User: The target is an Actinomycetes protein of the polyketide cyclase / dehydrase and lipid transport family: MPTLLETTMPVYHFSERHSRVLSAEPSLVWDALTGLTLDQLTIAKPLVILRHLGRRDTVTSRPLFTDGPITIIEVQAPRYALGASIARPWQRTPSRVEVSSLEEFAAFDEPGWVKYLTDFHLRGRATGAVLSTETRGYSTDRLTRRKFALYWTAIHAGSAIIRRDMLATVDRISRREQGWRPTPARADSLM

The starting design is a 63-residue minibinder: MEDLTEESAEEVARGAAPMLRALKKSSDEDDQNIYEIAYDVLLRHFKIFAKGDVEERLNRILD

Structure prediction before any mutation:
Amino acid sequence: MPTLLETTMPVYHFSERHSRVLSAEPSLVWDALTGLTLDQLTIAKPLVILRHLGRRDTVTSRPLFTDGPITIIEVQAPRYALGASIARPWQRTPSRVEVSSLEEFAAFDEPGWVKYLTDFHLRGRATGAVLSTETRGYSTDRLTRRKFALYWTAIHAGSAIIRRDMLATVDRISRREQGWRPTPARADSLM
Amino acid sequence: MEDLTEESAEEVARGAAPMLRALKKSSDEDDQNIYEIAYDVLLRHFKIFAKGDVEERLNRILD
Repeated sequence: MPTLLETTMPVYHFSERHSRVLSAEPSLVWDALTGLTLDQLTIAKPLVILRHLGRRDTVTSRPLFTDGPITIIEVQAPRYALGASIARPWQRTPSRVEVSSLEEFAAFDEPGWVKYLTDFHLRGRATGAVLSTETRGYSTDRLTRRKFALYWTAIHAGSAIIRRDMLATVDRISRREQGWRPTPARADSLM
Repeated sequence: MEDLTEESAEEVARGAAPMLRALKKSSDEDDQNIYEIAYDVLLRHFKIFAKGDVEERLNRILD
């Protein structure tokens, strides 16, 4: 069963995929994901700040889904979110094209840009959930593809650290929320 | 095939080094920006693993 990301961008020049098995209920995982802020990341925050966030006005206490580097353009709660971006990430102040719909994203073909899709896919299990994220990128011309390939070769390990930190943080937050629930009284009576 | 989750910082840097040397010598502004971003990312990647003289080791790989 293809995801919306796979249907929209079946041809790509680079991809990155990460997944994590989480023990918390899917609803708590979804809430942790959609409420995730830059302040909550433990390892990746310096890497994200290093890039100047592409937007100088990014607030570290706002949800990344609302005010992050990629615009969430499709939400199928509580299971799927798709973000899109069109940018030139190697520039000192990365330029971006505003994208408000998947149709607009798919139709964009002006030379000199990289088109990105990033999704988050939550699947429930008998206990817990699996959360996965995939990014695909496509360059709109040959020169841009060469520049991005050089850029990606250098930074893709840092991107992987960021993605893994995001998933680990969602895991940590969702487990904390699940474990915060009142403990059954029987255990306390023995103490 | 490529194990991104278990790559050492040195292996990533060695793989990128020929390209980074070429970028450093380029007169193209975009190439210079890519070099600067890449160096900073690699250095921070080394620092996460805390492997001794990380800046010296990185500079030596890229030299």

How does it sit on the target?

Model: It has no reliably predicted placement. All structures and outcomes here are computed, with no laboratory measurement behind them. Each mutant carries substitutions in the binder and is compared with the reference, the best design so far.

User: Would I37W make the binder better?

Model: Probably not; it looks worse. It puts a bulky aromatic ring on helix 2, but without a reliable pose for either design, contacts cannot explain the drop.

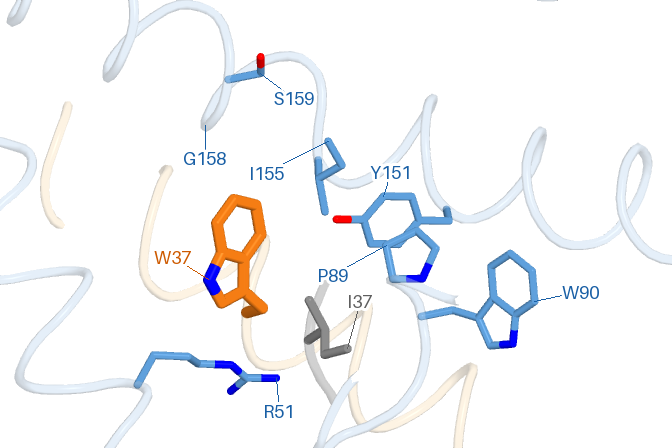
I37W near target W90, Y151 and I155, with the old side chain gray, the new one orange and target residues blue. The close-ups each come from a single predicted structure, whose polar contacts are dashed; only those that persist from model to model count as bonds in the text.

User: With T5W+V12L+I48W, would you expect a stronger or weaker binder?

Model: Weaker, by prediction. Side chains grow in the opening loop, helix 1 and helix 2, and the placement remains uncertain.

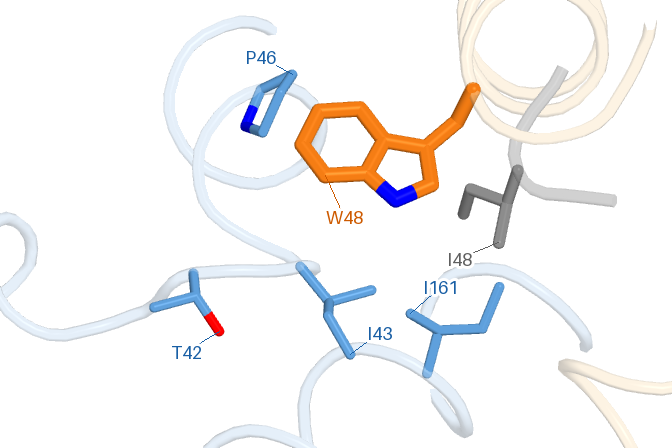
I48W near target I43, P46 and I161.

User: True or false: I37V+V41K would favor binding.

Model: False; it is predicted to disfavor binding. Helix 2 has one hydrophobic side chain shortened and another replaced by a charged one, with no dependable pose to show which matters.

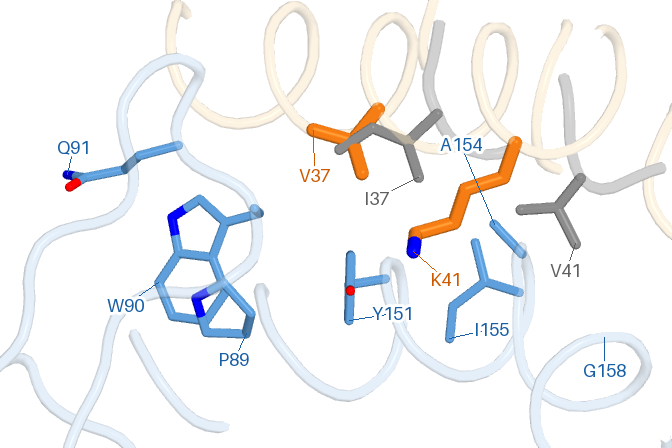
I37V+V41K near target W90, Y151 and I155.

User: Where does N33I+V41I land relative to the reference?

Model: Below it in the predictions. Helix 2 becomes more hydrophobic, yet the binder still finds no definite position.

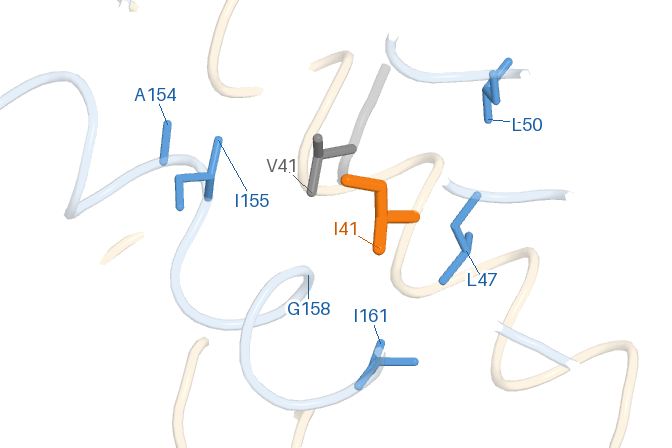
V41I near target L47, L50 and I155.

User: Does E7V+D30L+H45Y weaken or strengthen the grip?

Model: It is predicted to weaken it. Two acidic residues turn hydrophobic and a histidine becomes tyrosine, again with no trustworthy contacts to interpret. The starting design remains the reference.

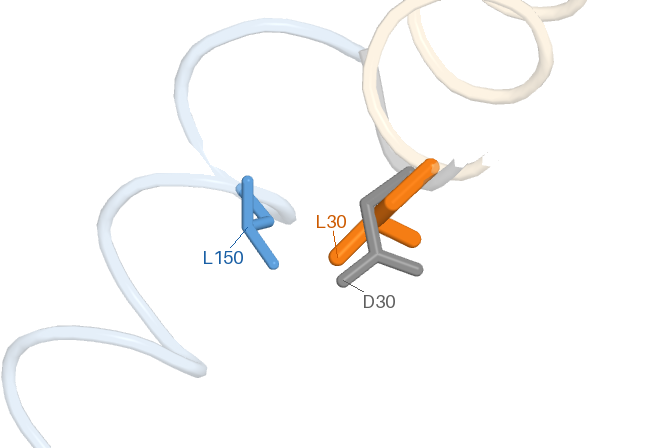
D30L near target L150, with the old binder laid onto the new pose.

User: Would M19S+R44V make the binder better?

Model: Probably, yes, and by a wide margin. A defined pose appears, with V44 on helix 2 resting against target L47 and S19 on helix 1 just grazing target L150 and T153. Valine plausibly suits that leucine better than a long, charged arginine does, though neither substitution is tested alone. This mutant becomes the reference.

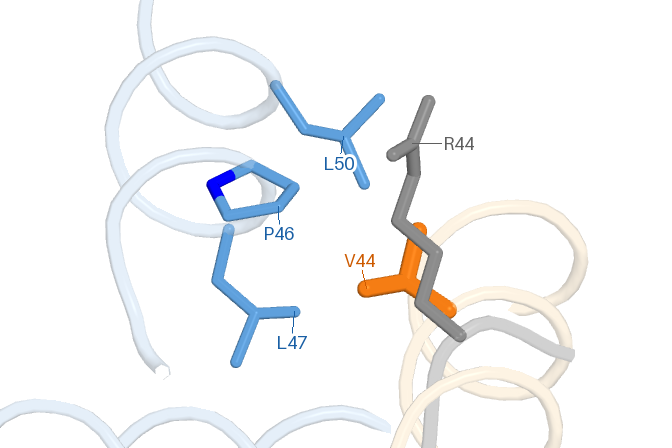
R44V near target P46, L47 and L50.

User: With V12L+N33G+N59D, is the binder stronger or weaker?

Model: Far weaker, as modelled, and the defined pose is lost. In the reference, V12 lies against target A157, while N33 hydrogen-bonds to target R92 and the W90 backbone. Binder N59, on helix 3, makes no consistent contact. Glycine cannot form side-chain hydrogen bonds and leucine may crowd the alanine, so either could contribute.

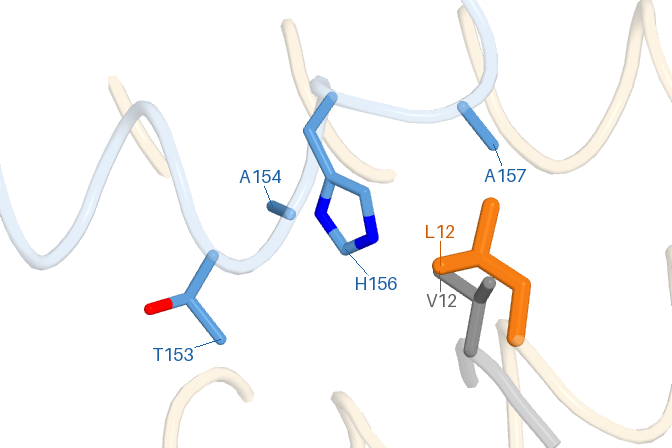
V12L near target T153, A154 and A157.

User: True or false: M1L+S19M+D31L would favor binding.

Model: True, in the prediction. The restored M19 settles against target L150, T153 and A154, covering a helix face that serine hardly reaches. Binder L1 only brushes target R164, as methionine does, and L31 adds a faint touch of target L150 to that of K147.

Elsewhere, binder D30 gains a hydrogen bond to target W90, although binder N33 loses its bond to target R92. The fuller packing of M19 may explain the gain, but it is not isolated. All three substitutions carry forward.

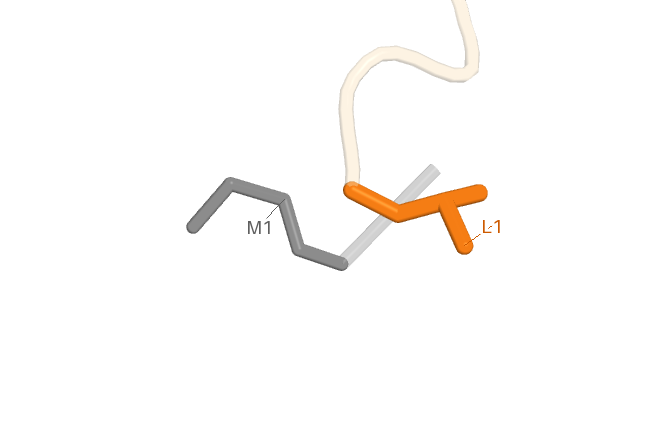
M1L, with the old binder laid onto the new pose and no target residue close enough to draw.

User: Where does L4F+H45I land?

Model: Above the reference, by prediction. I45 keeps histidine's contact with target I161 and adds A157, a nonpolar patch that probably prefers an aliphatic partner. In the binder's loop, F4 keeps target I161 but gives up R164. Binder L1, V41 and I48 also pick up target I161, L50 and P46, respectively. Both substitutions are kept.

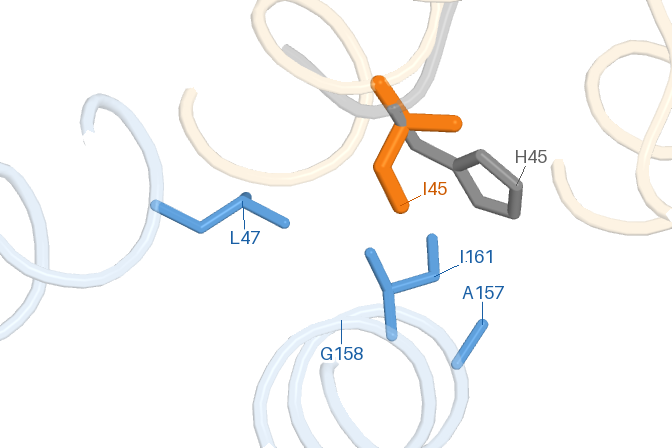
H45I near target L47, A157 and I161.

User: Does A38W+D40V weaken or strengthen the grip?

Model: It greatly weakens the predicted grip. Like alanine, W38 meets target A154, and it adds T153 and a hydrogen bond to the L150 backbone. However, V40 loses aspartate's contact with target L50, and binder L1, F4 and V12 come away from target I43, I161 and A157, respectively. The large ring may gain local contacts while wedging the wider interface apart.

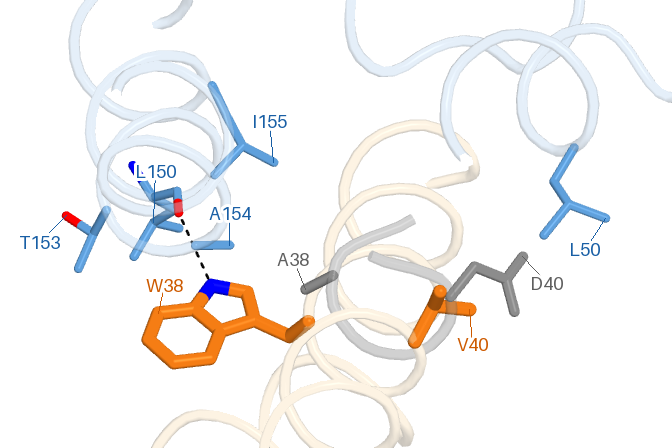
A38W+D40V near target L50, L150, T153 and A154.

User: Would A38G make the binder better?

Model: Probably, yes. G38 only skims target A154, where alanine presses against it, but binder I34 now reaches target L150. Binder E2 gains a salt bridge to target R20, while binder D28 loses one to target K147. Glycine usually costs helix stability, so the inference is that removing the methyl group allows a fit that outweighs this. This is the new reference.

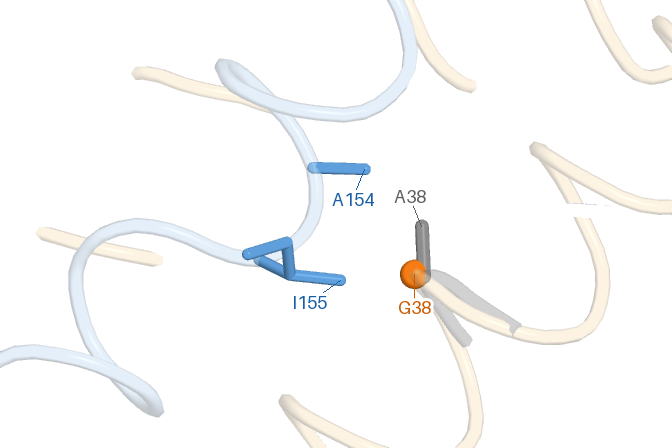
A38G near target A154 and I155.

User: If I34Q+I45Y were made, would you call the result stronger or weaker?

Model: Much weaker, as computed. I34 nestles among target W90, K147, L150 and Y151, whereas polar glutamine retains only W90 and Y151. Binder Y45 holds target I161 but loses A157. The pose shifts, with binder F4 taking over target I43 and R164 from binder L1. Both sites may prefer isoleucine's compact hydrophobic shape, though their effects cannot be separated.

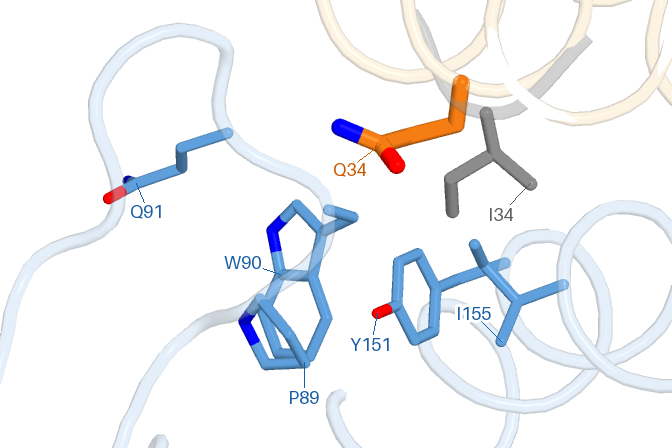
I34Q near target W90, Y151 and I155, with the old binder laid onto the new pose.

User: True or false: V44A+I48L would favor binding.

Model: False; predicted binding is about the same. Both positions keep target L47 and lose P46, while binder L48 adds target I43. The salt bridge to target R20 also goes. This patch seems to tolerate modest changes among nonpolar side chains. The reference stays as it is.

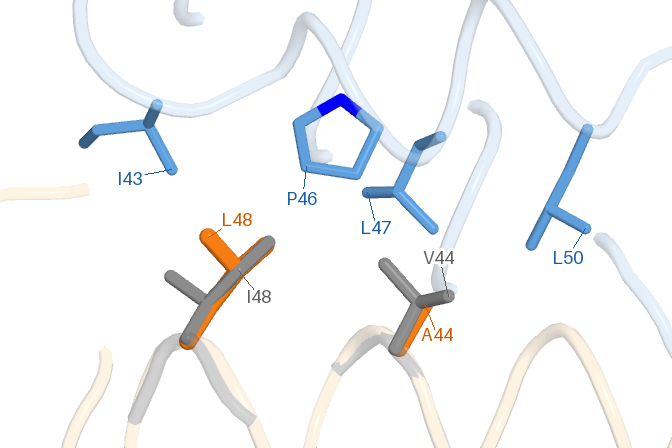
V44A+I48L near target I43, P46 and L47.

User: Where does L1D+D30Y land?

Model: Far below the reference in the predictions. L1 lies across target I43, I161, R164 and D165, whereas aspartate merely grazes R164. Binder D30 hydrogen-bonds to target W90 and Q91 and forms a salt bridge with K147. Tyrosine leans on target W90, K147 and L150 and bonds to the K147 backbone, but cannot pair charges. The mutant likely sacrifices both a hydrophobic anchor and a polar one.

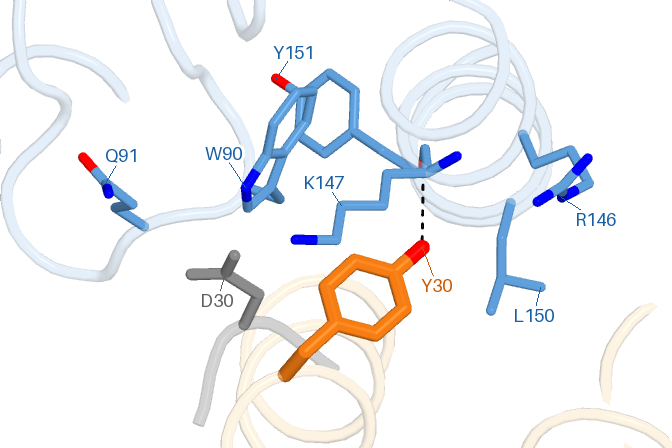
D30Y near target W90, Q91, K147 and L150.

User: Does I37V+F49V weaken or strengthen the grip?

Model: It is expected to weaken it. I37 sits against target W90 and Y151, which the shorter valine only brushes, along with R51 and I155. Binder V49 loses phenylalanine's contact with target I43. Both valines appear too short to fill these sites.

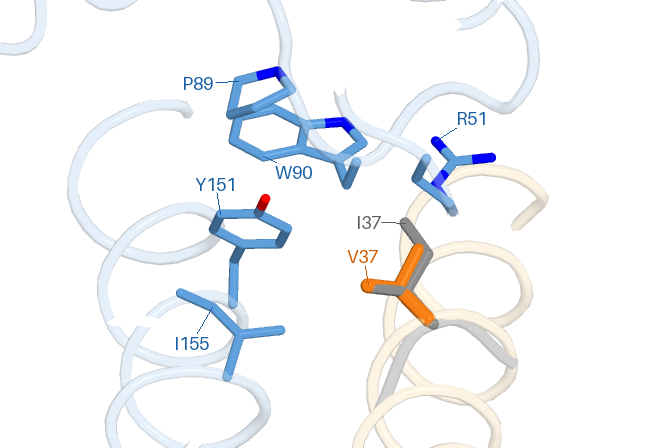
I37V near target R51, W90, Y151 and I155.

User: Would L31E+N33E+V41A make the binder better?

Model: Probably not; it looks far worse. E31 meets target L150 more fully than leucine does, but E33 trades asparagine's hydrogen bond and packing with target W90 for a bond to the R92 backbone. Binder A41 scarcely reaches target L50 and I155, where valine fits snugly. These losses probably outweigh the new contacts.

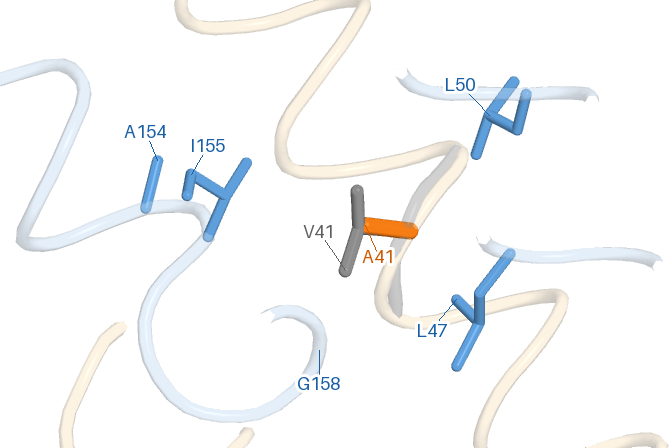
V41A near target L47, L50 and I155.

User: Which design is best overall?

Model: The reference carrying M1L+L4F+D31L+A38G+R44V+H45I. It ranks far above the start and has a confidently predicted interface. Its sequence is: LEDFTEESAEEVARGAAPMLRALKKSSDEDLQNIYEIGYDVLLVIFKIFAKGDVEERLNRILD

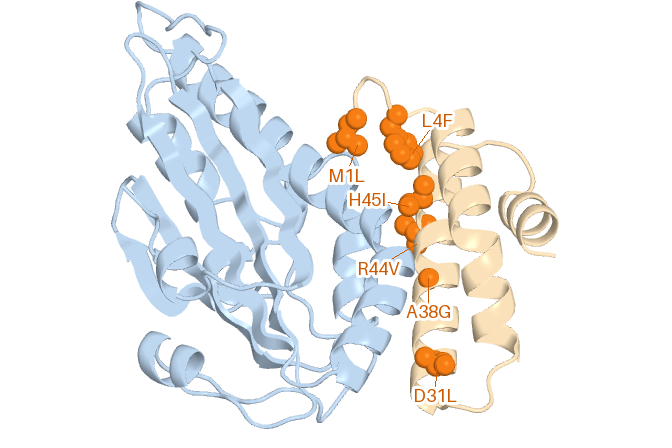
The final complex, with the target pale blue, the binder pale orange and side chains that differ from the start as orange spheres.

User: What does this target want from a binder?

Model: The predictions favor a largely hydrophobic face on helix 2. Binder I34 and I37 cover target W90 and Y151, V41 meets target L50 and I155, and I45 meets target A157 and I161. Nonpolar residues at binder positions 44, 48 and 49 line target I43, P46 and L47, and glycine is favored at 38, opposite target A154.

Around that face, they favor aspartate at binder position 30 for target W90, Q91 and K147, and asparagine at 33 for the target W90 backbone. Hydrophobic binder residues V12 and M19 cover the target helix from L150 to A157, while binder L1 and F4 gather around target I161.

They disfavor mutants with bulk at binder position 38, shorter side chains at 37, 41 or 49, polar residues at 1 or 34, arginine at 44, or replacements for D30 and N33. Those changes come in combinations, so each individual preference remains an inference.